# Reading a nanobody interface with a glyoxalase I family protein

The target, a rosid protein of the lactoylglutathione lyase/glyoxalase I family: MAAAEGVSLNHIARESTDVKRLSKFYQEMFGFEEVETPDFGELKIIWLRLPSSSLLIHLIQHSNGELAPSSSIPVKDPSHIRLGHHLCFSISNLHSFHNTLKDKGIETFETTNGNIKRVFFYDPDGNELEVFASIEDSS

The starting binder, a nanobody (VHH): EVQLVESGGGLVQAGGSLRLSCAASGSTSDAFAMGWYRQAPGKQRVVVASILSTGRAFYSNSVKGRFTISRDNAKNTVYLQMNSLKPEDTAVYYCWLFRYDGEYYWGQGTQVTVSS

Computed backbone of the complex, before any changes:
């Protein structure tokens, strides 16, 4: 019996209390683009694609607005963020991006191990995010 | 690529029934959802019904209880059973298919006319 063959990551899904707000956050912060979707009536979804990587994220609104346990933000402990279920993006402009988060009033948690700085924060639904600099091309 | 072919439209008296069919062919194995929009003369296109690959169905309030969407996976076909038709249901009905990878397809439409 062998491992699965032809494996590729198809998409990631996130629940949201407000898919339009969450979509706008990802578009503004990371350059995601909305994929045209049908109107599903009472099922509210938005699909986002990150052009640089073809990553597809499905945003699905809670049917009754109920928050999932993972969307509550009682925990601002950096150890939980670094260990938890989160998305990490490699970016090229960490200093500028970190200032943007500060200007928007988004609380951040930073670590520095040797020369590598990592910045942790939450999206508007309380999902954990991490960014760090890709330093392979500083020019 | 995906091709969608609608059929089953026509003229019917108020209170009557019609069944629309939409046969899908091509790269349909990654379908997330299929469904129907309709567009009445001079109006915007609006949702009618959707069915997810899981079988879960959704309806606009204007058709709840009167229309039923269903899917035959073996034939890659979705159906819209329209009962208790009203003149305000008169429209061109468009089938659509939406894949998990974000590709979206729709057909040419089929006319439904409900006379009072």
């Amino acid at each position: 019996m062998a491992a699965a063959e032809g494996v590729s990551l198809n998409h990631i899904a996130r629940e949201s209390t407000d898919v339009k707000r969450l979509s706008k956050f990802y578009q503004e912060m990371f350059g995601f683009e909305e994929v045209e979707t049908p109107d599903f009536g009472e099922l509210k979804i938005i699909w986002l694609r990150l052009p640089s990587s073809s990553l597809l994220i499905h945003l699905i609104q809670h049917s009754n607005g109920e928050l999932a346990p993972s969307s509550s933000i009682p925990v601002k402990d950096p150890s939980h963020i670094r260990l938890g279920h989160h998305l990490c993006f490699s970016i090229s402009n960490l200093h500028s991006f970190h200032n943007t988060l500060k200007d928007k009033g988004i609380e951040t948690f930073e670590t520095t191990n040797g020369n590598i700085k990592r910045v942790f924060f939450y999206d508007p639904d309380g999902n954990e995010l991490e960014v760090f600099a890709s330093i392979e091309d500083s020019s | 690529e995906v091709q969608l072919v609608e059929s089953g439209g026509g003229l019917v008296q108020a209170g009557g029934s019609l069944r629309l069919s939409c046969a899908a062919s091509g790269s349909t194995s990654d379908a997330f959802a299929m469904g129907w929009y309709r567009q009445a003369p001079g109006k915007q296109r609006v949702v009618v019904a959707s069915i997810l690959s899981t079988g879960r169905a959704f309806y606009s309030n204007s058709v709840k209880g009167r229309f039923t969407i269903s899917r035959d996976n073996a034939k890659n076909t979705v159906y819209l059973q329209m009962n208790s038709l009203k003149p305000e249901d008169t429209a061109v009905y468009y089938c659509w298919l939406f894949r998990y990878d974000g590709e979206y397809y729709w057909g040419q439409g089929t006319q439904v006319t409900v006379s009072s």

The target site combines a loop from Val35 to Leu43, loop residues Asn10 and His11, and strand residues Ile45, Trp47, Arg49, Leu56 and His58. Numbering is sequential along each chain, not by an antibody scheme.

Every structure and outcome here is a model's prediction, untested by experiment. Each variant is compared with its parent, the best design so far. Mutations are always in the binder, and target residues are identified as such.

## CDR3 and its neighbouring loops

Phe98Leu alters CDR3 of the starting design, which has no reliable docked position and thus no contacts to assign. Is this variant predicted to improve on it?

Prediction: Yes, greatly, and it becomes the parent. Leu98 rests against target Thr37 and Trp47, perhaps fitting where a rigid ring cannot.

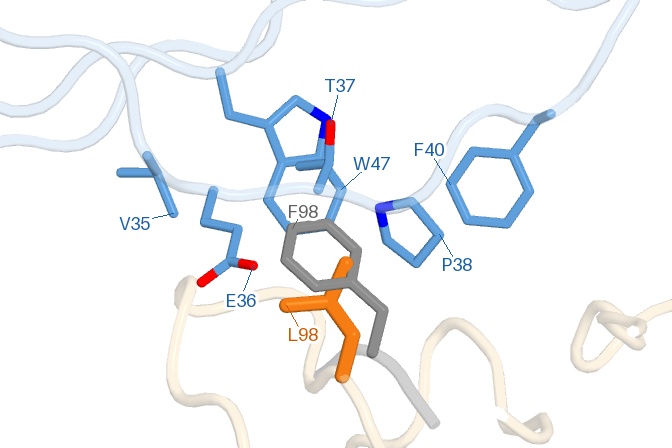
Phe98Leu near target Thr37 and Trp47, with the old side chain gray, the new one orange and target residues blue. Each close-up shows one of several predicted models, with close polar atoms joined by dashes; a bond that most other predictions lack is treated as absent in the text.

Arg99Trp replaces a residue that grazes target Trp47. Does predicted binding go down?

Prediction: Yes, it goes down. Trp99 also only grazes Trp47, and binder Asp30 loses its hydrogen bond to target Asn10. The added bulk may disturb the loops without adding packing.

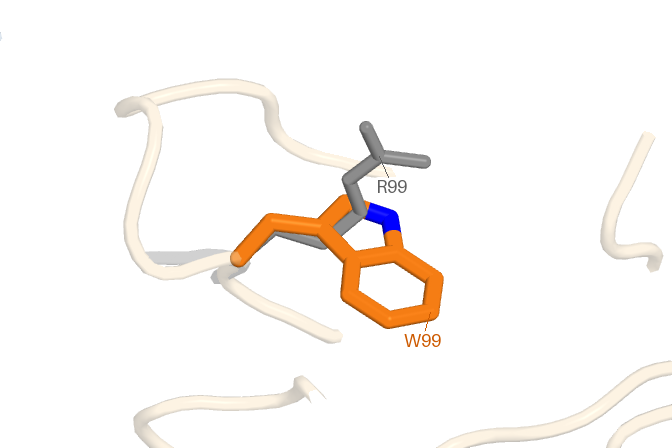
Arg99Trp, with no target residue close enough to be drawn.

In Phe32Tyr + Arg56Pro + Phe58Trp + Gly102Ser, the parent's Phe32 lies against target Phe40 and Trp47, and Phe58 against target Phe40, Glu42 and Leu43. Arg56 and Gly102 make only glancing contact. Does the modelled grip weaken or strengthen?

Prediction: It weakens sharply, leaving no dependable pose. Larger rings may crowd target Phe40, or proline may distort CDR2, but the causes cannot be separated.

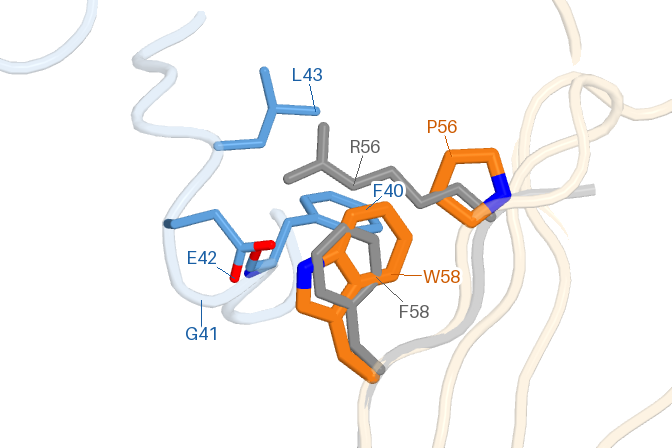
Phe58Trp and Arg56Pro, laid onto the parent's pose, near target Phe40, Glu42 and Leu43.

## Beside target Pro38

Tyr104Leu changes the CDR3 residue lying against target Glu36 and Pro38. Would predicted binding get stronger?

Prediction: Yes, and Leu104 is carried forward. It keeps both contacts, while binder Leu98 and framework Tyr37 now reach target Pro38. Tyr37 also hydrogen-bonds to the backbone of target Asp39. The smaller side chain probably lets the target loop settle closer.

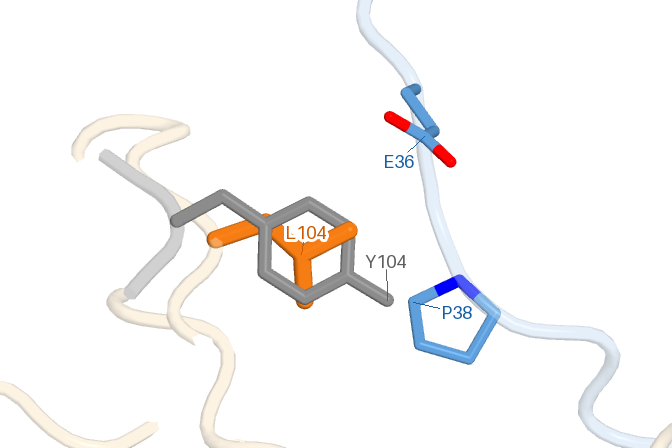
Tyr104Leu beside target Glu36 and Pro38.

Leu104Lys puts a positive charge where leucine meets target Glu36 and Pro38. In what direction, if any, does predicted binding move?

Prediction: Downward. Lys104 only skims both residues and forms no salt bridge. Binder Phe32 gains target Ile45, but Tyr37's hydrogen bond and Leu98's contact with target Pro38 disappear. Nonpolar packing seems to count for more here than an opposite charge.

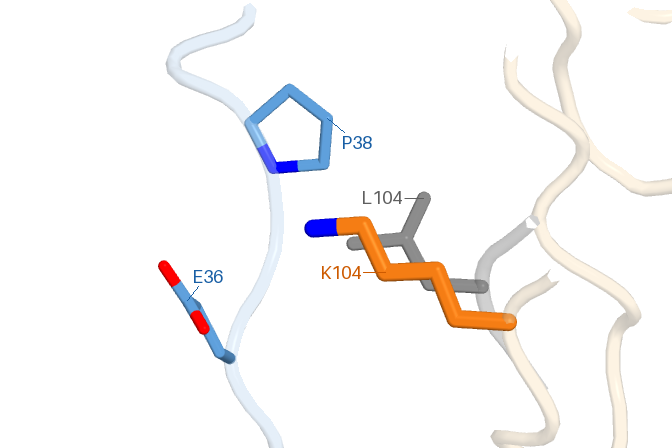
Leu104Lys beside target Glu36 and Pro38.

## The CDR3 tip and the target strands

Leu52Asp + Tyr100Phe + Asp101Asn + Gly102Tyr comes next. Leu52 touches target Phe40, and Tyr100 touches target His11 and His58. Backbone hydrogen bonds link Tyr100 to target His58 and Asp101 to target Arg49, while Gly102 brushes target Val35, Trp47, Arg49 and Leu56. What would you expect?

Prediction: Expect much weaker binding, with no trustworthy placement. A charge beside target Phe40 and a large ring in glycine's place are both plausible causes.

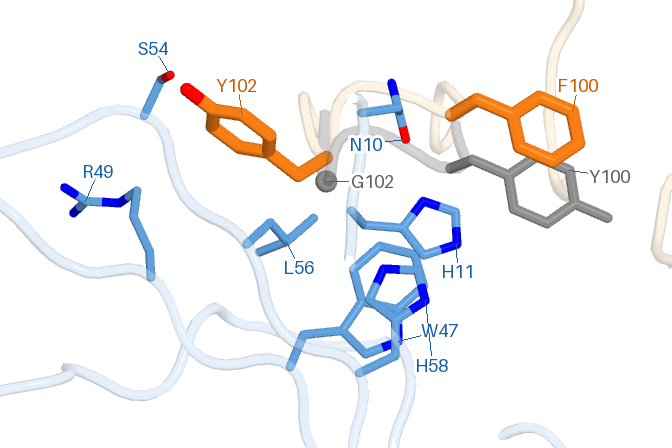
Gly102Tyr and Tyr100Phe near target His11, Trp47, Arg49 and His58.

Ala33Lys + Ser50Thr + Asp101Glu + Gly102Arg changes two tip residues near target Arg49 and two residues touching target Phe40. Ser50 also hydrogen-bonds to the backbone of target Asp39. Is this predicted to improve on the parent?

Prediction: No, it is a large step backward, and docking becomes uncertain. Long, charged side chains may not fit where alanine and glycine sat, though neither mutation is isolated.

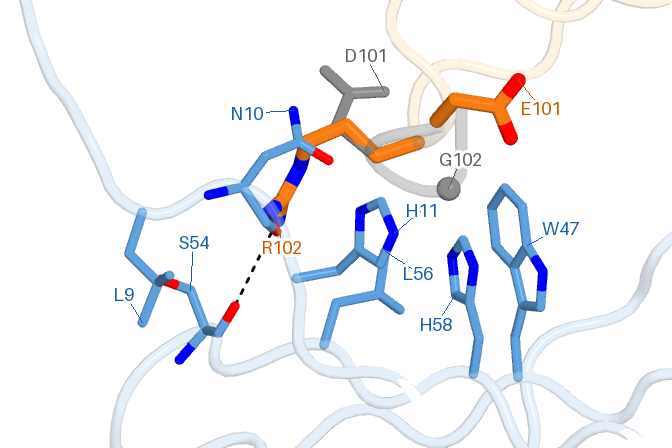
Gly102Arg and Asp101Glu near target His11, Trp47, Leu56 and His58.

In Asp30Asn + Leu98Trp + Arg99Thr + Asp101Thr, the outgoing Leu98 contacts target Thr37, Pro38, Phe40 and Trp47, and Arg99 grazes that tryptophan. Asp30 and Asp101 hydrogen-bond to target Asn10 and Arg49, respectively. Does predicted binding fall?

Prediction: Yes, steeply, and no convincing complex forms. Trp98 is a suspect, since phenylalanine also fares poorly there, but the other mutations may contribute.

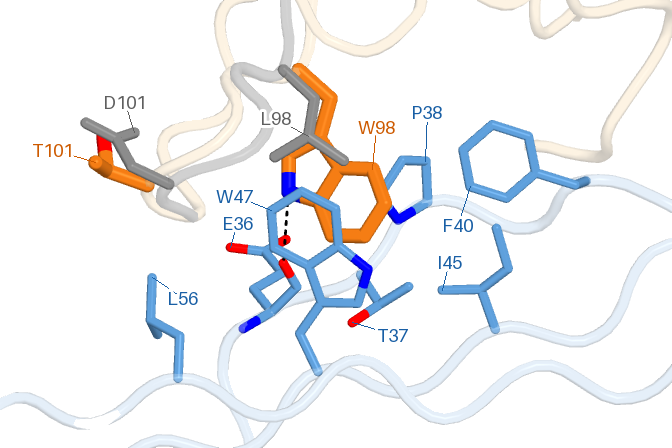
Leu98Trp and Asp101Thr near target Thr37, Pro38, Phe40 and Trp47.

## Around target Phe40 and Trp47

Phe32Met replaces the CDR1 ring that bridges target Phe40 and Trp47. Does the modelled grip weaken or strengthen?

Prediction: Neither; it is essentially unchanged, and the parent keeps Phe32. Methionine reaches both target rings, suggesting that a sizeable hydrophobic side chain suffices without being aromatic.

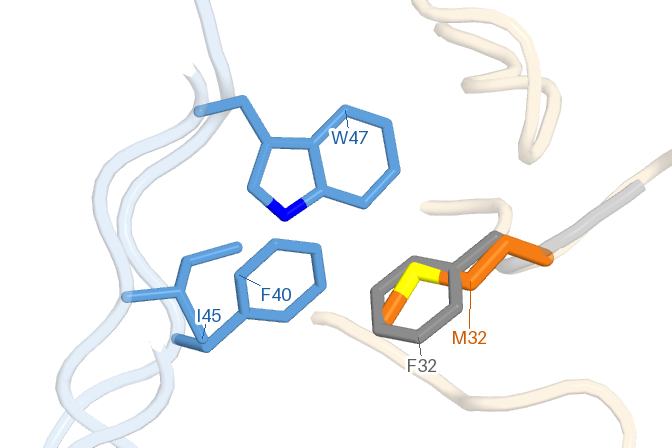
Phe32Met near target Phe40, Ile45 and Trp47.

Phe58Leu + Tyr100Leu + Asp101Asn + Gly102Ala changes Phe58, which touches target Phe40 and Leu43, along with the tip that meets target His11, His58 and Arg49. Would predicted binding get stronger?

Prediction: Yes, and all four mutations enter the parent. Ala102 sits firmly against target Val35, Trp47 and Leu56, which glycine only brushed, and Leu58 adds target Glu42. Leu100 keeps target His11 but no longer packs with target His58. The tip's backbone hydrogen bonds survive, although Asp30's bond to target Asn10 goes. Alanine's methyl may fill a small hydrophobic hollow, but the credit belongs to the set.

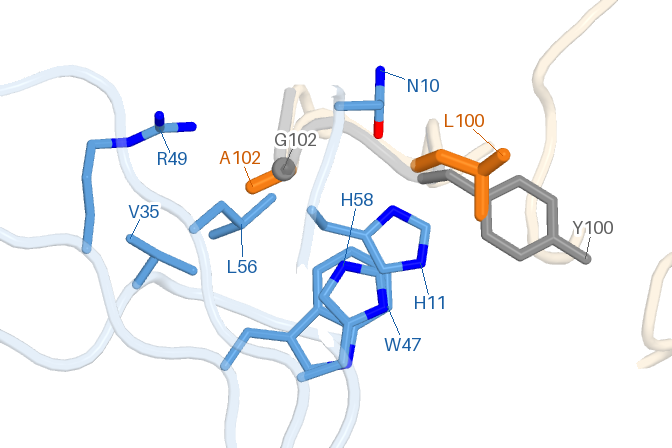
Tyr100Leu and Gly102Ala near target His11, Val35, Trp47, Leu56 and His58.

## The target loop from Glu36 to Leu43

Leu104Ala shortens the side chain touching target Glu36 and Pro38. Which way, if any, does predicted binding move?

Prediction: Downward. Ala104 makes no lasting contact, binder Tyr37 loses its hold on target Pro38 and Asp39, and binder Val47 shifts from Asp39 to Pro38. Taken with tyrosine and lysine, this suggests that position 104 needs a medium-sized nonpolar residue.

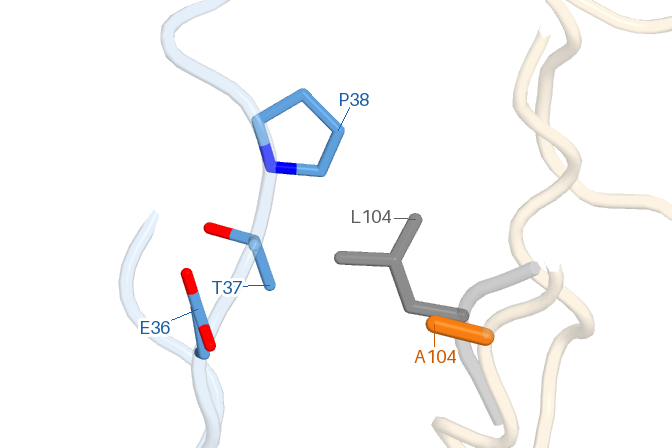
Leu104Ala near target Glu36, Thr37 and Pro38.

Phe32Gln + Arg56Ala + Leu58Ile + Leu98Val alters three residues that touch target Phe40, plus Arg56, which now forms a salt bridge with target Glu42. What would you expect?

Prediction: Expect far weaker binding and no settled pose. Losing hydrophobic coverage and the salt bridge together could explain it, but their shares are unknown.

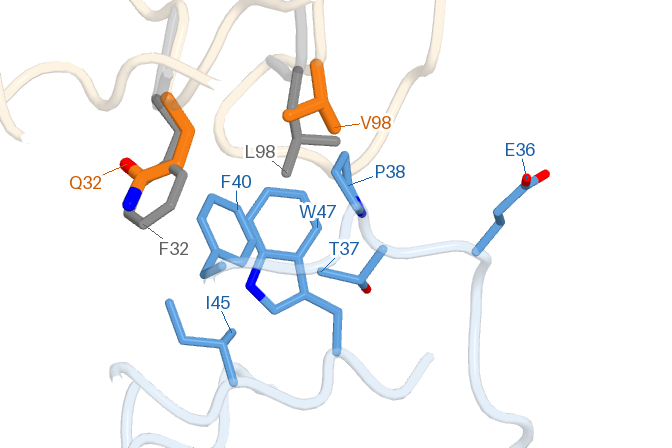
Leu98Val and Phe32Gln near target Thr37, Phe40 and Trp47.

Leu58Arg + Leu98Gln + Asn101Ile + Leu104Met replaces three leucines lining the target loop and the residue with a backbone hydrogen bond to target Arg49. Is an improvement predicted?

Prediction: No, a large step backward, again without reliable docking. Polar residues at 58 and 98 probably suit target Phe40 poorly, though neither is tried alone.

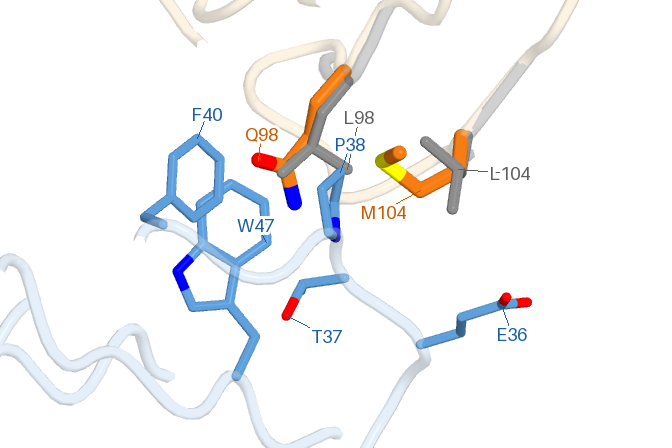
Leu98Gln and Leu104Met, laid onto the parent's pose, near target Glu36, Pro38, Phe40 and Trp47.

Trp96Met replaces a CDR3 ring resting on target Pro38 and Phe40. Does predicted binding go down?

Prediction: No, it stays level, and the parent is retained. Met96 keeps both contacts. Binder Trp106 gains target Pro38 while Leu52 and Leu58 lose target Phe40, so gains and losses may cancel.

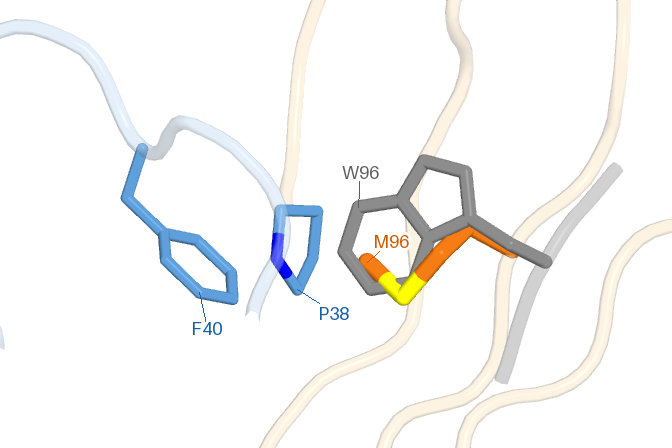
Trp96Met beside target Pro38 and Phe40.

## Across the three CDRs

In Phe32Trp + Arg56Ile + Leu58Val + Ala102Glu, the parent's Phe32 and Leu58 flank target Phe40, Arg56 pairs with target Glu42, and Ala102 meets target Val35, Trp47 and Leu56. Does the modelled grip weaken or strengthen?

Prediction: It weakens. Trp32 adds target Ile45, and new salt bridges join Glu102 to target Arg49 and binder Lys64 to target Glu42. However, Ile56 makes no steady contact, Val58 keeps only target Leu43, Leu98 leaves target Phe40, and Glu102 does not pack with target Trp47. Both backbone hydrogen bonds at the tip vanish. The new charge pairs apparently cannot repay these losses.

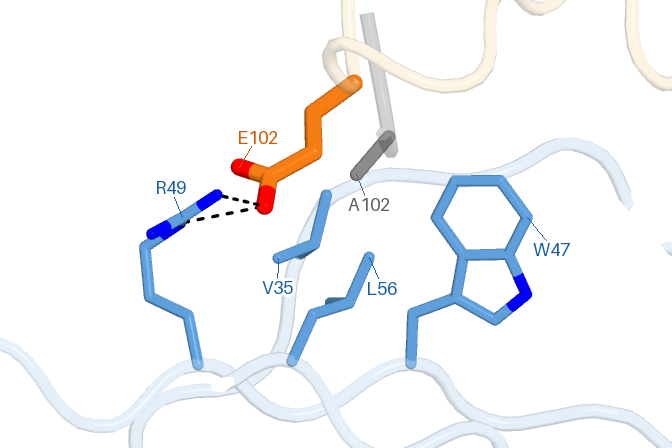
Ala102Glu near target Val35, Trp47, Arg49 and Leu56.

In Thr28Ile + Ser53Asp + Trp96Met + Arg99Tyr, Thr28 and Ser53 have no stable target contact, Trp96 touches target Pro38 and Phe40, and Arg99 grazes target Trp47. Would predicted binding get stronger?

Prediction: Yes, and this variant becomes the parent. The mutated positions keep the same contacts. Binder Phe32 gains target Leu43 and Trp106 gains target Pro38, while Leu52 and Leu58 lose target Phe40 and Leu98 loses target Pro38. These shifts do not explain the gain, and Trp96Met alone is neutral.

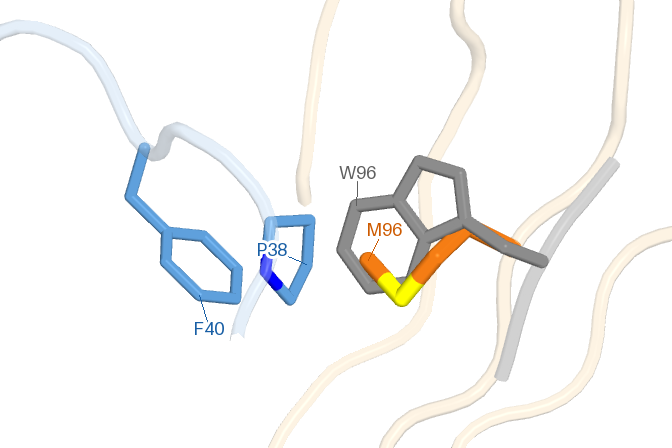
Trp96Met beside target Pro38 and Phe40.

Phe32Asn puts a small amide in place of the ring touching target Phe40, Leu43 and Trp47. In what direction, if any, does predicted binding move?

Prediction: Sharply downward. Asn32 keeps only Trp47. Binder Leu52 moves from target Leu43 to Phe40, Leu98 loses target Thr37, and Leu100 loses its hydrogen bond to target His58. Unlike methionine, asparagine is probably too short and polar to span this patch.

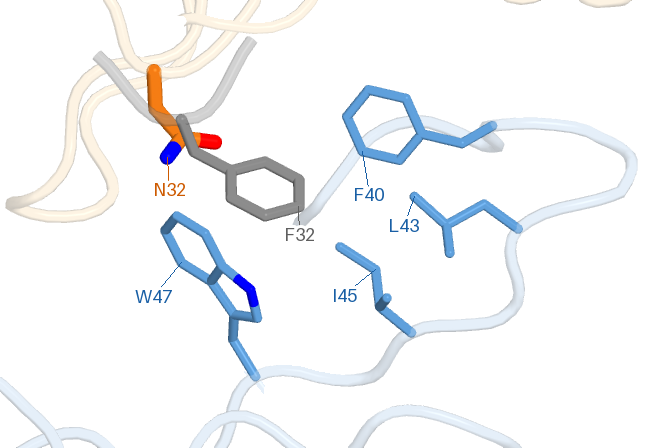
Phe32Asn near target Phe40, Leu43, Ile45 and Trp47.

## What this target wants

The best design carries Thr28Ile + Ser53Asp + Phe58Leu + Trp96Met + Phe98Leu + Arg99Tyr + Tyr100Leu + Asp101Asn + Gly102Ala + Tyr104Leu. It has a confidently modelled interface and is predicted to bind far better than the start.

Its sequence: EVQLVESGGGLVQAGGSLRLSCAASGSISDAFAMGWYRQAPGKQRVVVASILDTGRALYSNSVKGRFTISRDNAKNTVYLQMNSLKPEDTAVYYCMLLYLNAELYWGQGTQVTVSS

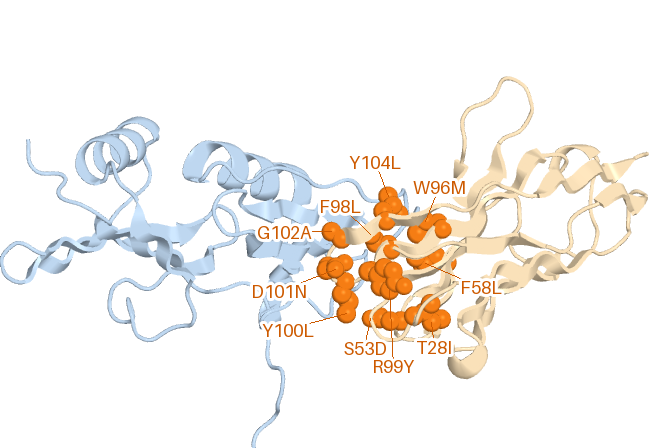
The final complex, with the target pale blue, the binder pale orange and side chains that differ from the start as orange spheres.

The predictions favor well-fitted hydrophobic side chains around target Pro38, Phe40 and Trp47. Single mutations give the clearest evidence: leucine over phenylalanine at binder position 98, leucine over tyrosine, lysine or alanine at 104, phenylalanine or methionine at 32, and tryptophan or methionine at 96.

With less direct support, they favor small residues at binder positions 33, 50 and 102, and leucines at 52, 58 and 100. The favored design also retains backbone hydrogen bonds from 100 and 101 to target His58 and Arg49, Tyr37's bond to target Asp39, and Arg56's salt bridge with target Glu42.

The predictions argue against a small polar residue at 32, tryptophan at 99 and, more tentatively, bulk or charge at 102. Above all, they favor preserving close nonpolar packing rather than trading it for a possible charge pair.